A tryptophan sat in one of the target's helices, with a leucine and a glutamate a turn away on either side, offering a binder both greasy and charged surfaces. Our target was a DUF5677 domain-containing protein from Pseudomonadota.

Here was its sequence: MKPLIDLKQDALEIKNINKELNQAIKQHKEDLLDSVQDAPQRVIIRRYLSILHELCRQACACLDAKAYSTLEALSRVIMEQAANMLYISMDGGSNARALLRSSKQLTESNGKAWANYLASQSAANPAAQARQVSGTAMLERIDKRWPDIKRYPGGKGLFSALGWESHYYAFYSPLCDSVHSFSDEMSALVDFSDLYSISEAEAEKSLAYWNKERLRLAVYHYAVAIGLRTEAFSKCCSTLAPDLHEMSSEELLKKINILIMRHDFFDHSRLKEMESGSAKPDEFVINI

And here was our starting minibinder, 83 residues long: MSFSFLSLETFKELFFSGEASPEDKKIFLIKFFLRRYPHFRPFAFFYWRFYKGSVSELLEKFLKKNNPPAFPEFKKKLKKVSR

Predicted starting complex, target first:
């Protein structure tokens, strides 16, 4: 029999996993942070724990609303912030200082770009110029305080430093690219002229399954994002506070992996039969 | 305690495994390109009722039209895993 996906059951499992993860974080957060001696590192980790909680709460709301595009966008951001939090936790504070400097360098660069744009429009703005000067001054103070700050890795470099290079290629990079380019979805709709006369009922059936697959992919990517958040928290604890004995993350990761594996098996089985011509995609049921 | 994401190890094993059948390697190659272009799945499913060819043939058609530089690479890799 063909495998099926039950998105109602997946959503219930994901919500329970989020609830348990939030409880584990609440239980251990202050002890974890008390173990962090570097003040920039401690502040940044505390902020990431808070930001990830907020993002996952809003992603659960999007899941309830079946807002698949928004859920995918939030999932990408969760993956990135989980990666940043874990990277910040890997040393005694050098990575946190690199992030701080990178943030101020971005502020200076954006201020310069905005001021240059305004000048090119004959609308030079003293506030934009002041922001650029402020950013430069902040970089100088940071460099004087910590003269050997290393470069903060971006994109692939960040994920590679975590041993997450496969996650970058399999999940994060494809989501980033789809946000920054014209949607292939719109291209497919425009290419409708390649079709012979089809009934409206046949077109509607194809679009209905397409919408189910969009929601399935959003749930899949959100499960991956929750997995990366869970692993990031677990590794922060084991690295910065090994005496903390945080144990619930292992069981949560097992539950997340089972959910992800059901989707991977469903997708692989469907593609295999579609490739051989033995089935059409809608013979593989997605229950909403 | 340290945890590994099972889907990461499964992806590495199946995609680069010398023990996977040529058919499964082909499906993993298709999955890799579909993950690179996640919105192509809706395009394939929109056409699924009217297309008699394989998913790999539909993906070739898509890449040739919408991402010409990726088309020769996909075709080359497809031949390699089909041996």
């Amino acid at each position: 029999m063909k495998p099926l996906i039950d998105l109602k059951q997946d959503a219930l499992e994901i919500k329970n996993i989020n609830k348990e993860l939030n409880q584990a974080i609440k239980q251990h957060k202050e002890d974890l942070l008390d173990s962090v001696q570097d003040a920039p590192q401690r502040v940044i980790i505390r902020r990431y724990l808070s930001i990830l909680h907020e993002l996952c709460r809003q992603a659960c709301a999007c899941l309830d609303a079946k807002a698949y595009s928004t859920l995918e966008a939030l999932s990408r951001v969760i993956m990135e912030q989980a990666a940043n939090m874990l990277y910040i936790s890997m040393d005694g504070g050098s990575n946190a200082r690199a992030l701080l400097r990178s943030s101020k360098q971005l502020t200076e660069s954006n201020g310069k770009a905005w001021a240059n744009y305004l000048a090119s429009q004959s609308a030079a703005n003293p506030a934009a110029q002041a922001r650029q000067v402020s950013g430069t001054a902040m970089l100088e103070r940071i460099d004087k305080r910590w003269p050997d700050i290393k470069r903060y890795p971006g994109g692939k470099g960040l994920f590679s430093a975590l041993g997450w290079e496969s996650h970058y290629y399999a999940f994060y990079s494809p989501l980033c690219d789809s946000v920054h380019s014209f949607s292939d979805e719109m291209s497919a709709l425009v290419d409708f002229s390649d079709l012979y006369s089809i009934s409206e009922a046949e077109a509607e059936k194809s679009l209905a399954y397409w919408n189910k697959e969009r929601l399935r992919l959003a749930v899949y990517h959100y499960a991956v994002a929750i997995g990366l958040r869970t692993e990031a928290f677990s590794k922060c604890c084991s690295t910065l506070a090994p005496d903390l004995h945080e144990m619930s993350s292992e069981e949560l990761l097992k539950k997340i992996n089972i959910l992800i594996m059901r989707h991977d098996f469903f997708d692989h089985s469907r593609l295999k039969e579609m490739e051989s011509g033995s089935a059409k995609p809608d013979e593989f049921v997605i229950n909403i | 305690m340290s945890f590994s994401f099972l889907s990461l190890e499964t992806f590495k094993e199946l995609f680069f495994s010398g023990e996977a059948s040529p058919e499964d390697k082909k499906i993993f190659l298709i999955k890799f390109f579909l993950r690179r272009y996640p919105h192509f799945r809706p395009f394939a499913f929109f056409y699924w009722r009217f297309y008699k060819g394989s998913v790999s043939e539909l993906l070739e058609k898509f890449l040739k039209k919408n991402n010409p530089p990726a088309f020769p690479e996909f075709k080359k890799k497809l031949k390699k895993v089909s041996r």

Every structure you'll hear about was modeled, and every binding outcome was a prediction drawn from those models. Each mutant was built on the best design so far, which I'll call the template. Replacements were always in the binder, and the residues they touched were the target's.

We began with Phe46 to Ile, in the binder's third helix, where the ring lay against Phe192 and Leu207. The replacement likely favored complex formation, and this became the template. Isoleucine kept Phe192, reached that tryptophan, Trp210, and made a backbone hydrogen bond to Ser206. Perhaps the smaller side chain let the helix settle closer.

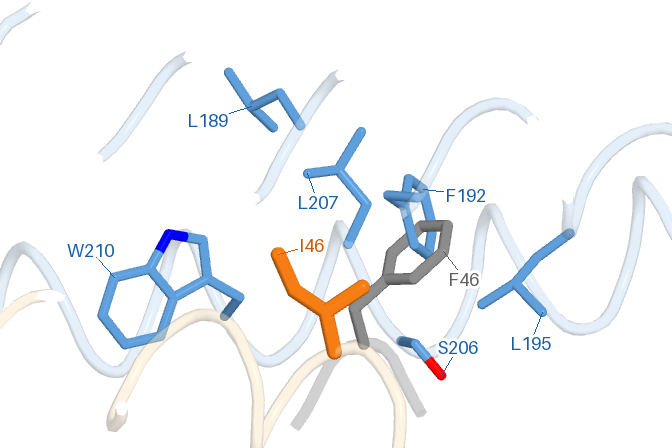
Phe46 to Ile near target Phe192, Ser206, Leu207 and Trp210, with the old side chain gray, the new one orange and target residues blue. Each close-up shows one of several predicted models, with close polar atoms joined by dashes; the discussion ignores those that don't recur across predictions.

In the same helix came Pro42 to Leu, where proline rested on Trp210. This mutant showed poorer predicted binding. Leucine added Ala188, but the binder's Ile46 lost both Trp210 and its hydrogen bond, so the extra bulk may have unseated that neighbor.

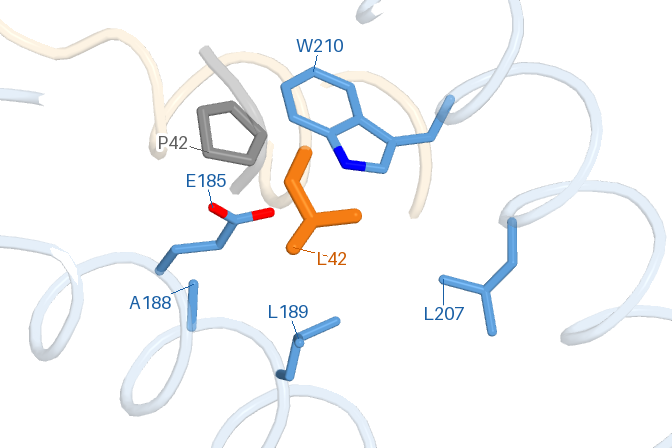
Pro42 to Leu near target Ala188 and Trp210.

Next was Tyr47 to Met. Tyrosine touched Asp191, Phe192 and Leu195, and hydrogen-bonded to the backbone of the first two. Per the model, binding moved neither up nor down, and the template stayed. Methionine retained only Phe192, suggesting that the hydrogen bonds were dispensable.

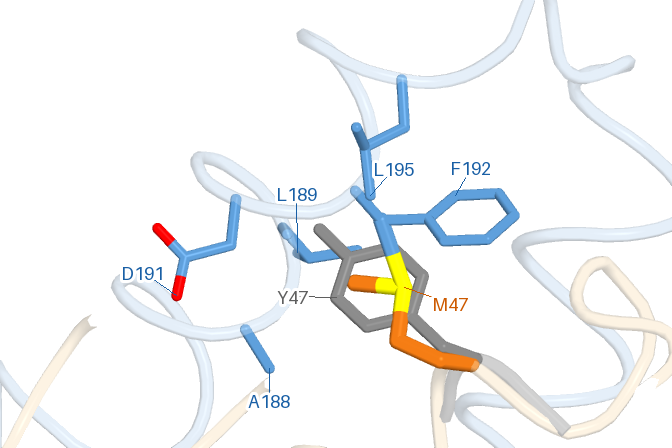
Tyr47 to Met near target Asp191, Phe192 and Leu195.

At that same spot we tried Tyr47 to Asp. With aspartate in place, predicted binding was far weaker than the template's, and no reliable complex emerged. Unlike tyrosine or methionine, it would have put a negative charge beside Asp191 and a nonpolar patch, a plausible reason.

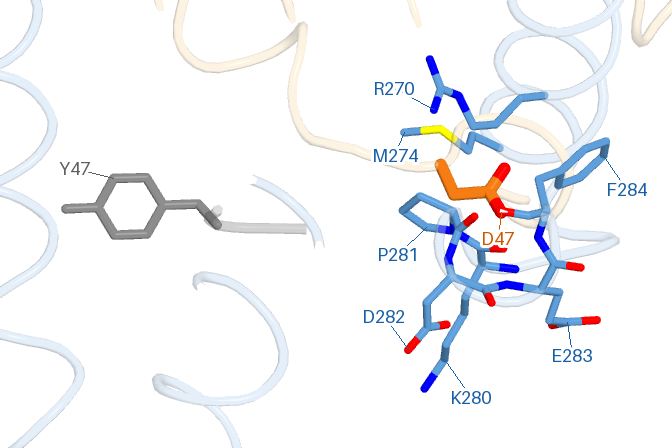
Tyr47 to Asp, laid onto the earlier design's pose, with target Arg270, Met274 and Lys280 through Phe284.

One mutant combined Arg41 to Lys, Phe43 to Tyr and Val55 to Ala. Arginine touched Trp210 and Leu217 and formed salt bridges with Glu213 and Asp267. Phe43 grazed Ala188 and Asp191, while Val55 met Met274 and bonded through its backbone to Glu275. The prediction placed this mutant far below the template. Tyrosine made fuller contact and alanine kept valine's partners, but lysine lost Glu213, Trp210 and Leu217. That made lysine a suspect, though it wasn't tested alone.

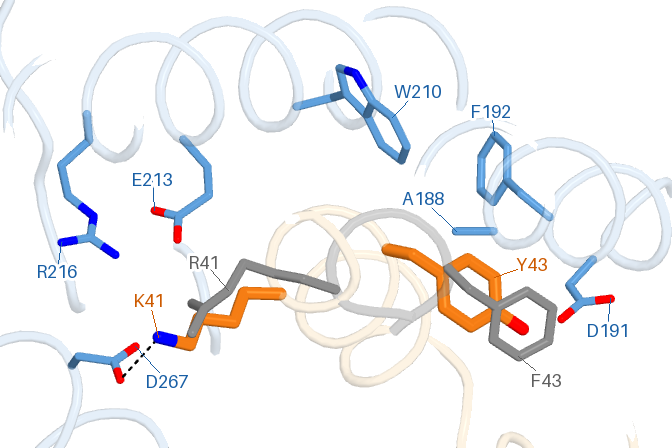
Arg41 to Lys and Phe43 to Tyr near target Ala188, Asp191, Glu213 and Asp267.

Then came Ser54 to Gly, a loop position leaning on Glu275. This likely left complex formation unaffected, and we kept serine. Glycine only brushed Met274 and Glu275, so the serine side chain apparently contributed little.

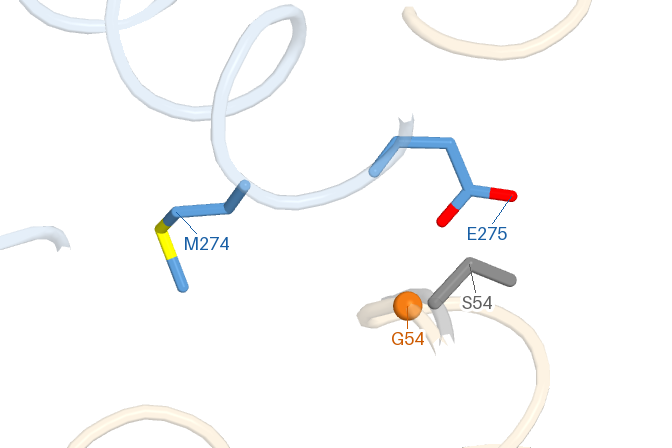
Ser54 to Gly beside target Met274 and Glu275.

In the second helix we tried Leu34 to Met, where leucine touched Leu271. The mutant showed better predicted binding and became the template. Methionine had the same single partner, and two contacts elsewhere disappeared. Its flexible chain may have fitted better, but the contacts didn't explain the gain.

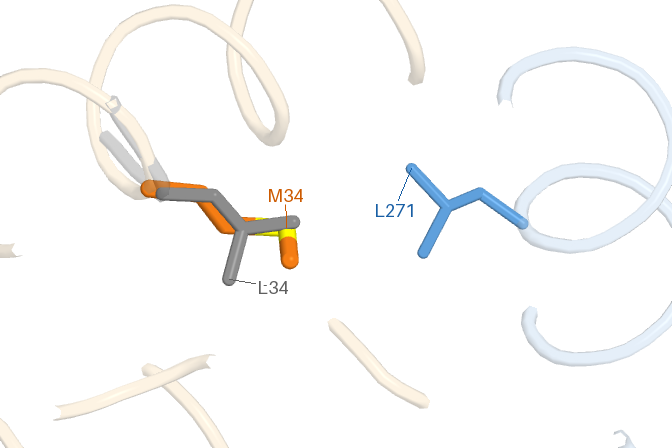
Leu34 to Met beside target Leu271.

Another mutant carried Lys26 to Asn, Arg41 to Lys and Phe45 to Arg. Lys26 paired with Glu275, Arg41 with Glu213 and Asp267, and Phe45 nestled among Trp210, Glu213, Arg270, Met274 and Pro281. Per the model, binding dropped steeply, with no trustworthy arrangement of the chains. Lost salt bridges or a new positive charge beside Arg270 could have been responsible; we couldn't separate them.

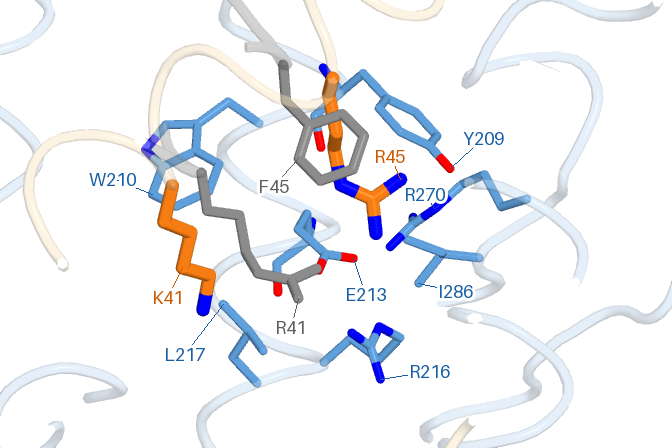
Phe45 to Arg and Arg41 to Lys, laid onto the earlier design's pose, near target Trp210, Glu213 and Arg270.

We moved to Trp48 to Tyr, where the indole covered Lys280, Pro281 and Asp282. With tyrosine in place, predicted binding was about the same, so the template stood. Tyrosine kept all three partners and hydrogen-bonded to Asp282. Either ring seemed adequate.

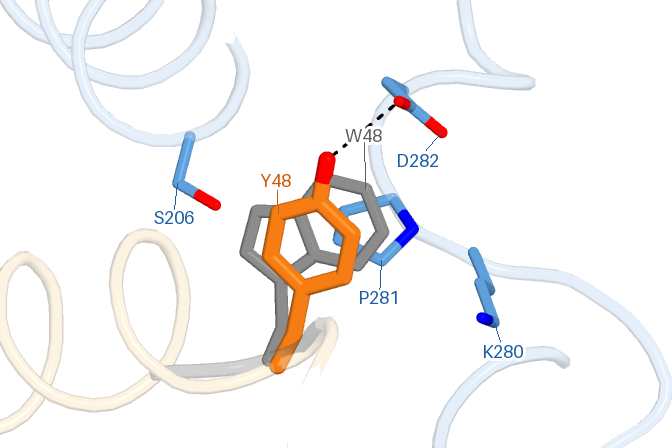
Trp48 to Tyr near target Lys280, Pro281 and Asp282.

Next came Ser56 to Tyr, in the fourth helix, where serine hydrogen-bonded to Glu275 through both backbone and side chain. The prediction put this mutant well below the template and gave no dependable complex. A large ring probably couldn't fit where the small hydroxyl had held the glutamate.

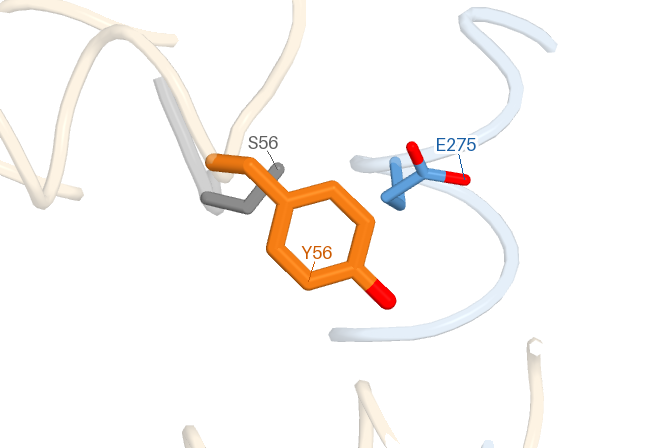
Ser56 to Tyr, with target Glu275.

We then combined Phe3 to Leu, Pro42 to Glu and Phe50 to Val. Phe3, in the N-terminal loop, touched Glu231 and Leu253; Pro42 touched Asp184, Ala188 and Trp210; and Phe50 touched Leu195, Ile198 and Glu202. Together they likely left complex formation unchanged, and none was carried forward. Leucine reached Val224, Gly227, Leu228 and Ile260, but glutamate sat near the like-charged Asp184, and valine kept only Ile198. Gains and losses may have canceled.

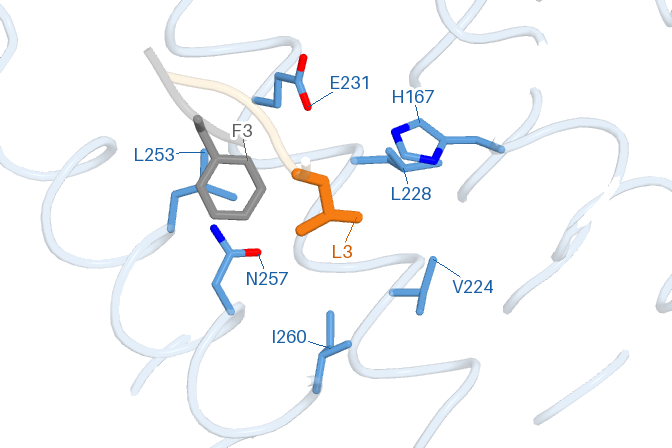
Phe3 to Leu near target Val224, Leu228, Glu231 and Ile260, with the old binder laid onto the new pose.

Nearby was Leu6 to Gly, where leucine only skimmed Asn257 and Met261. This mutant showed essentially unchanged predicted binding, and leucine stayed. Glycine drifted toward His167 and Phe171, again with little contact, suggesting a loosely held position in this template.

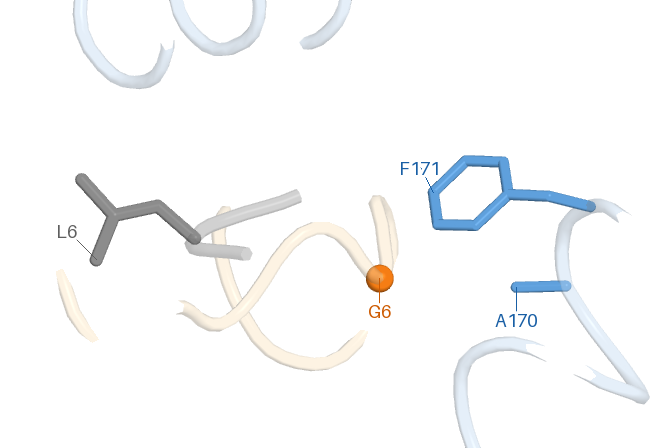
Leu6 to Gly near target Ala170 and Phe171, with the old binder laid onto the new pose.

Back in the second helix came Arg35 to Ala. Arginine lay against Ala170 and hydrogen-bonded to Tyr220. Per the model, binding held level, and the template was retained. Alanine merely grazed Pro174, so those arginine contacts seemed worth little.

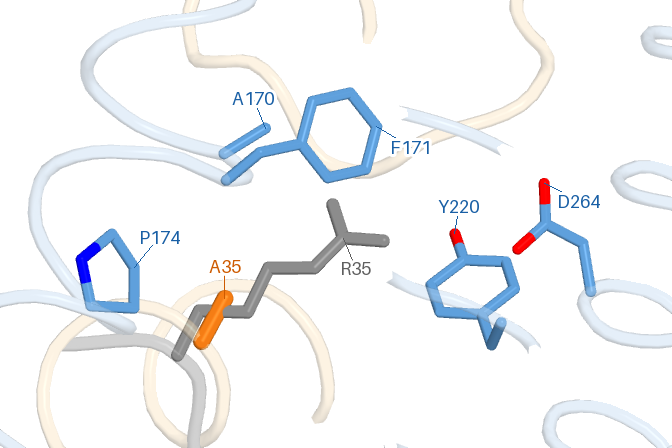
Arg35 to Ala near target Ala170, Pro174 and Tyr220.

We also combined Phe3 to Leu, Ile27 to Val and Phe50 to Val. The phenylalanines had the partners I described, and Ile27 touched His268, Leu271, Lys272 and Glu275. With these in place, predicted binding was stronger, and this became the template. Leu3 settled among His167, Val224, Gly227, Leu228, Leu253 and Ile260, with a backbone hydrogen bond to Glu231. Val27 gave up Glu275, and Val50 met Tyr196 and Ile198. Leucine's nonpolar burial was an attractive explanation, but the earlier mutant sharing Leu3 and Val50 only tied. Keeping Pro42, introducing Val27, or both could have made the difference.

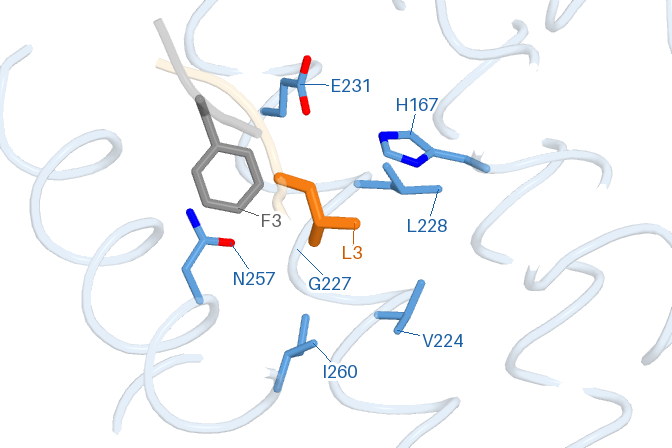
Phe3 to Leu near target His167, Val224, Leu228, Glu231 and Ile260, with the old binder laid onto the new pose.

That was our best design overall, carrying Leu3, Val27, Met34, Ile46 and Val50. It had a confidently modeled interface and was predicted to bind far better than the start.

Its sequence was: MSLSFLSLETFKELFFSGEASPEDKKVFLIKFFMRRYPHFRPFAFIYWRVYKGSVSELLEKFLKKNNPPAFPEFKKKLKKVSR

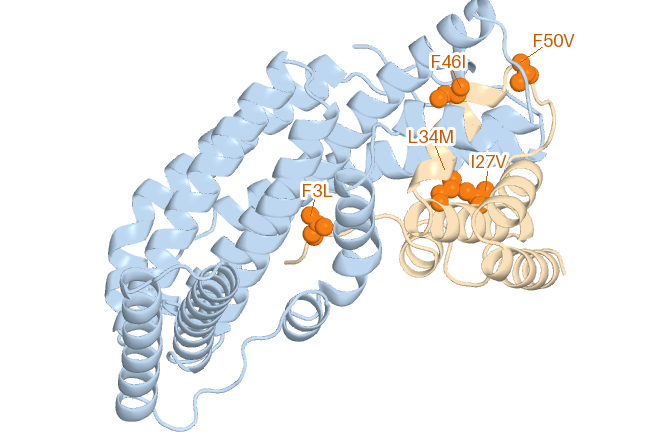
The whole final complex, with the target pale blue, the binder pale orange and side chains differing from the start as orange spheres.

So what did this target want? The predictions favored well-fitted nonpolar side chains: isoleucine at binder position 46 and proline at 42 against Trp210, and methionine at 34 against Leu271. Position 47 accepted tyrosine or methionine beside Phe192, and 48 either aromatic tried. Leucine at 3, in the pocket around Leu228, and valines at 27 and 50 were favored only as a group.

Among polar contacts, the predictions favored keeping a small hydrogen-bonding serine at 56 for Glu275. Less certainly, they favored Arg41 between Glu213 and Asp267, along with the binder's Phe45 and Lys26. Side chains at 6, 35 and 54 seemed to matter little. What they argued against was leucine at 42, a bulky ring at 56 and a negative charge at 47.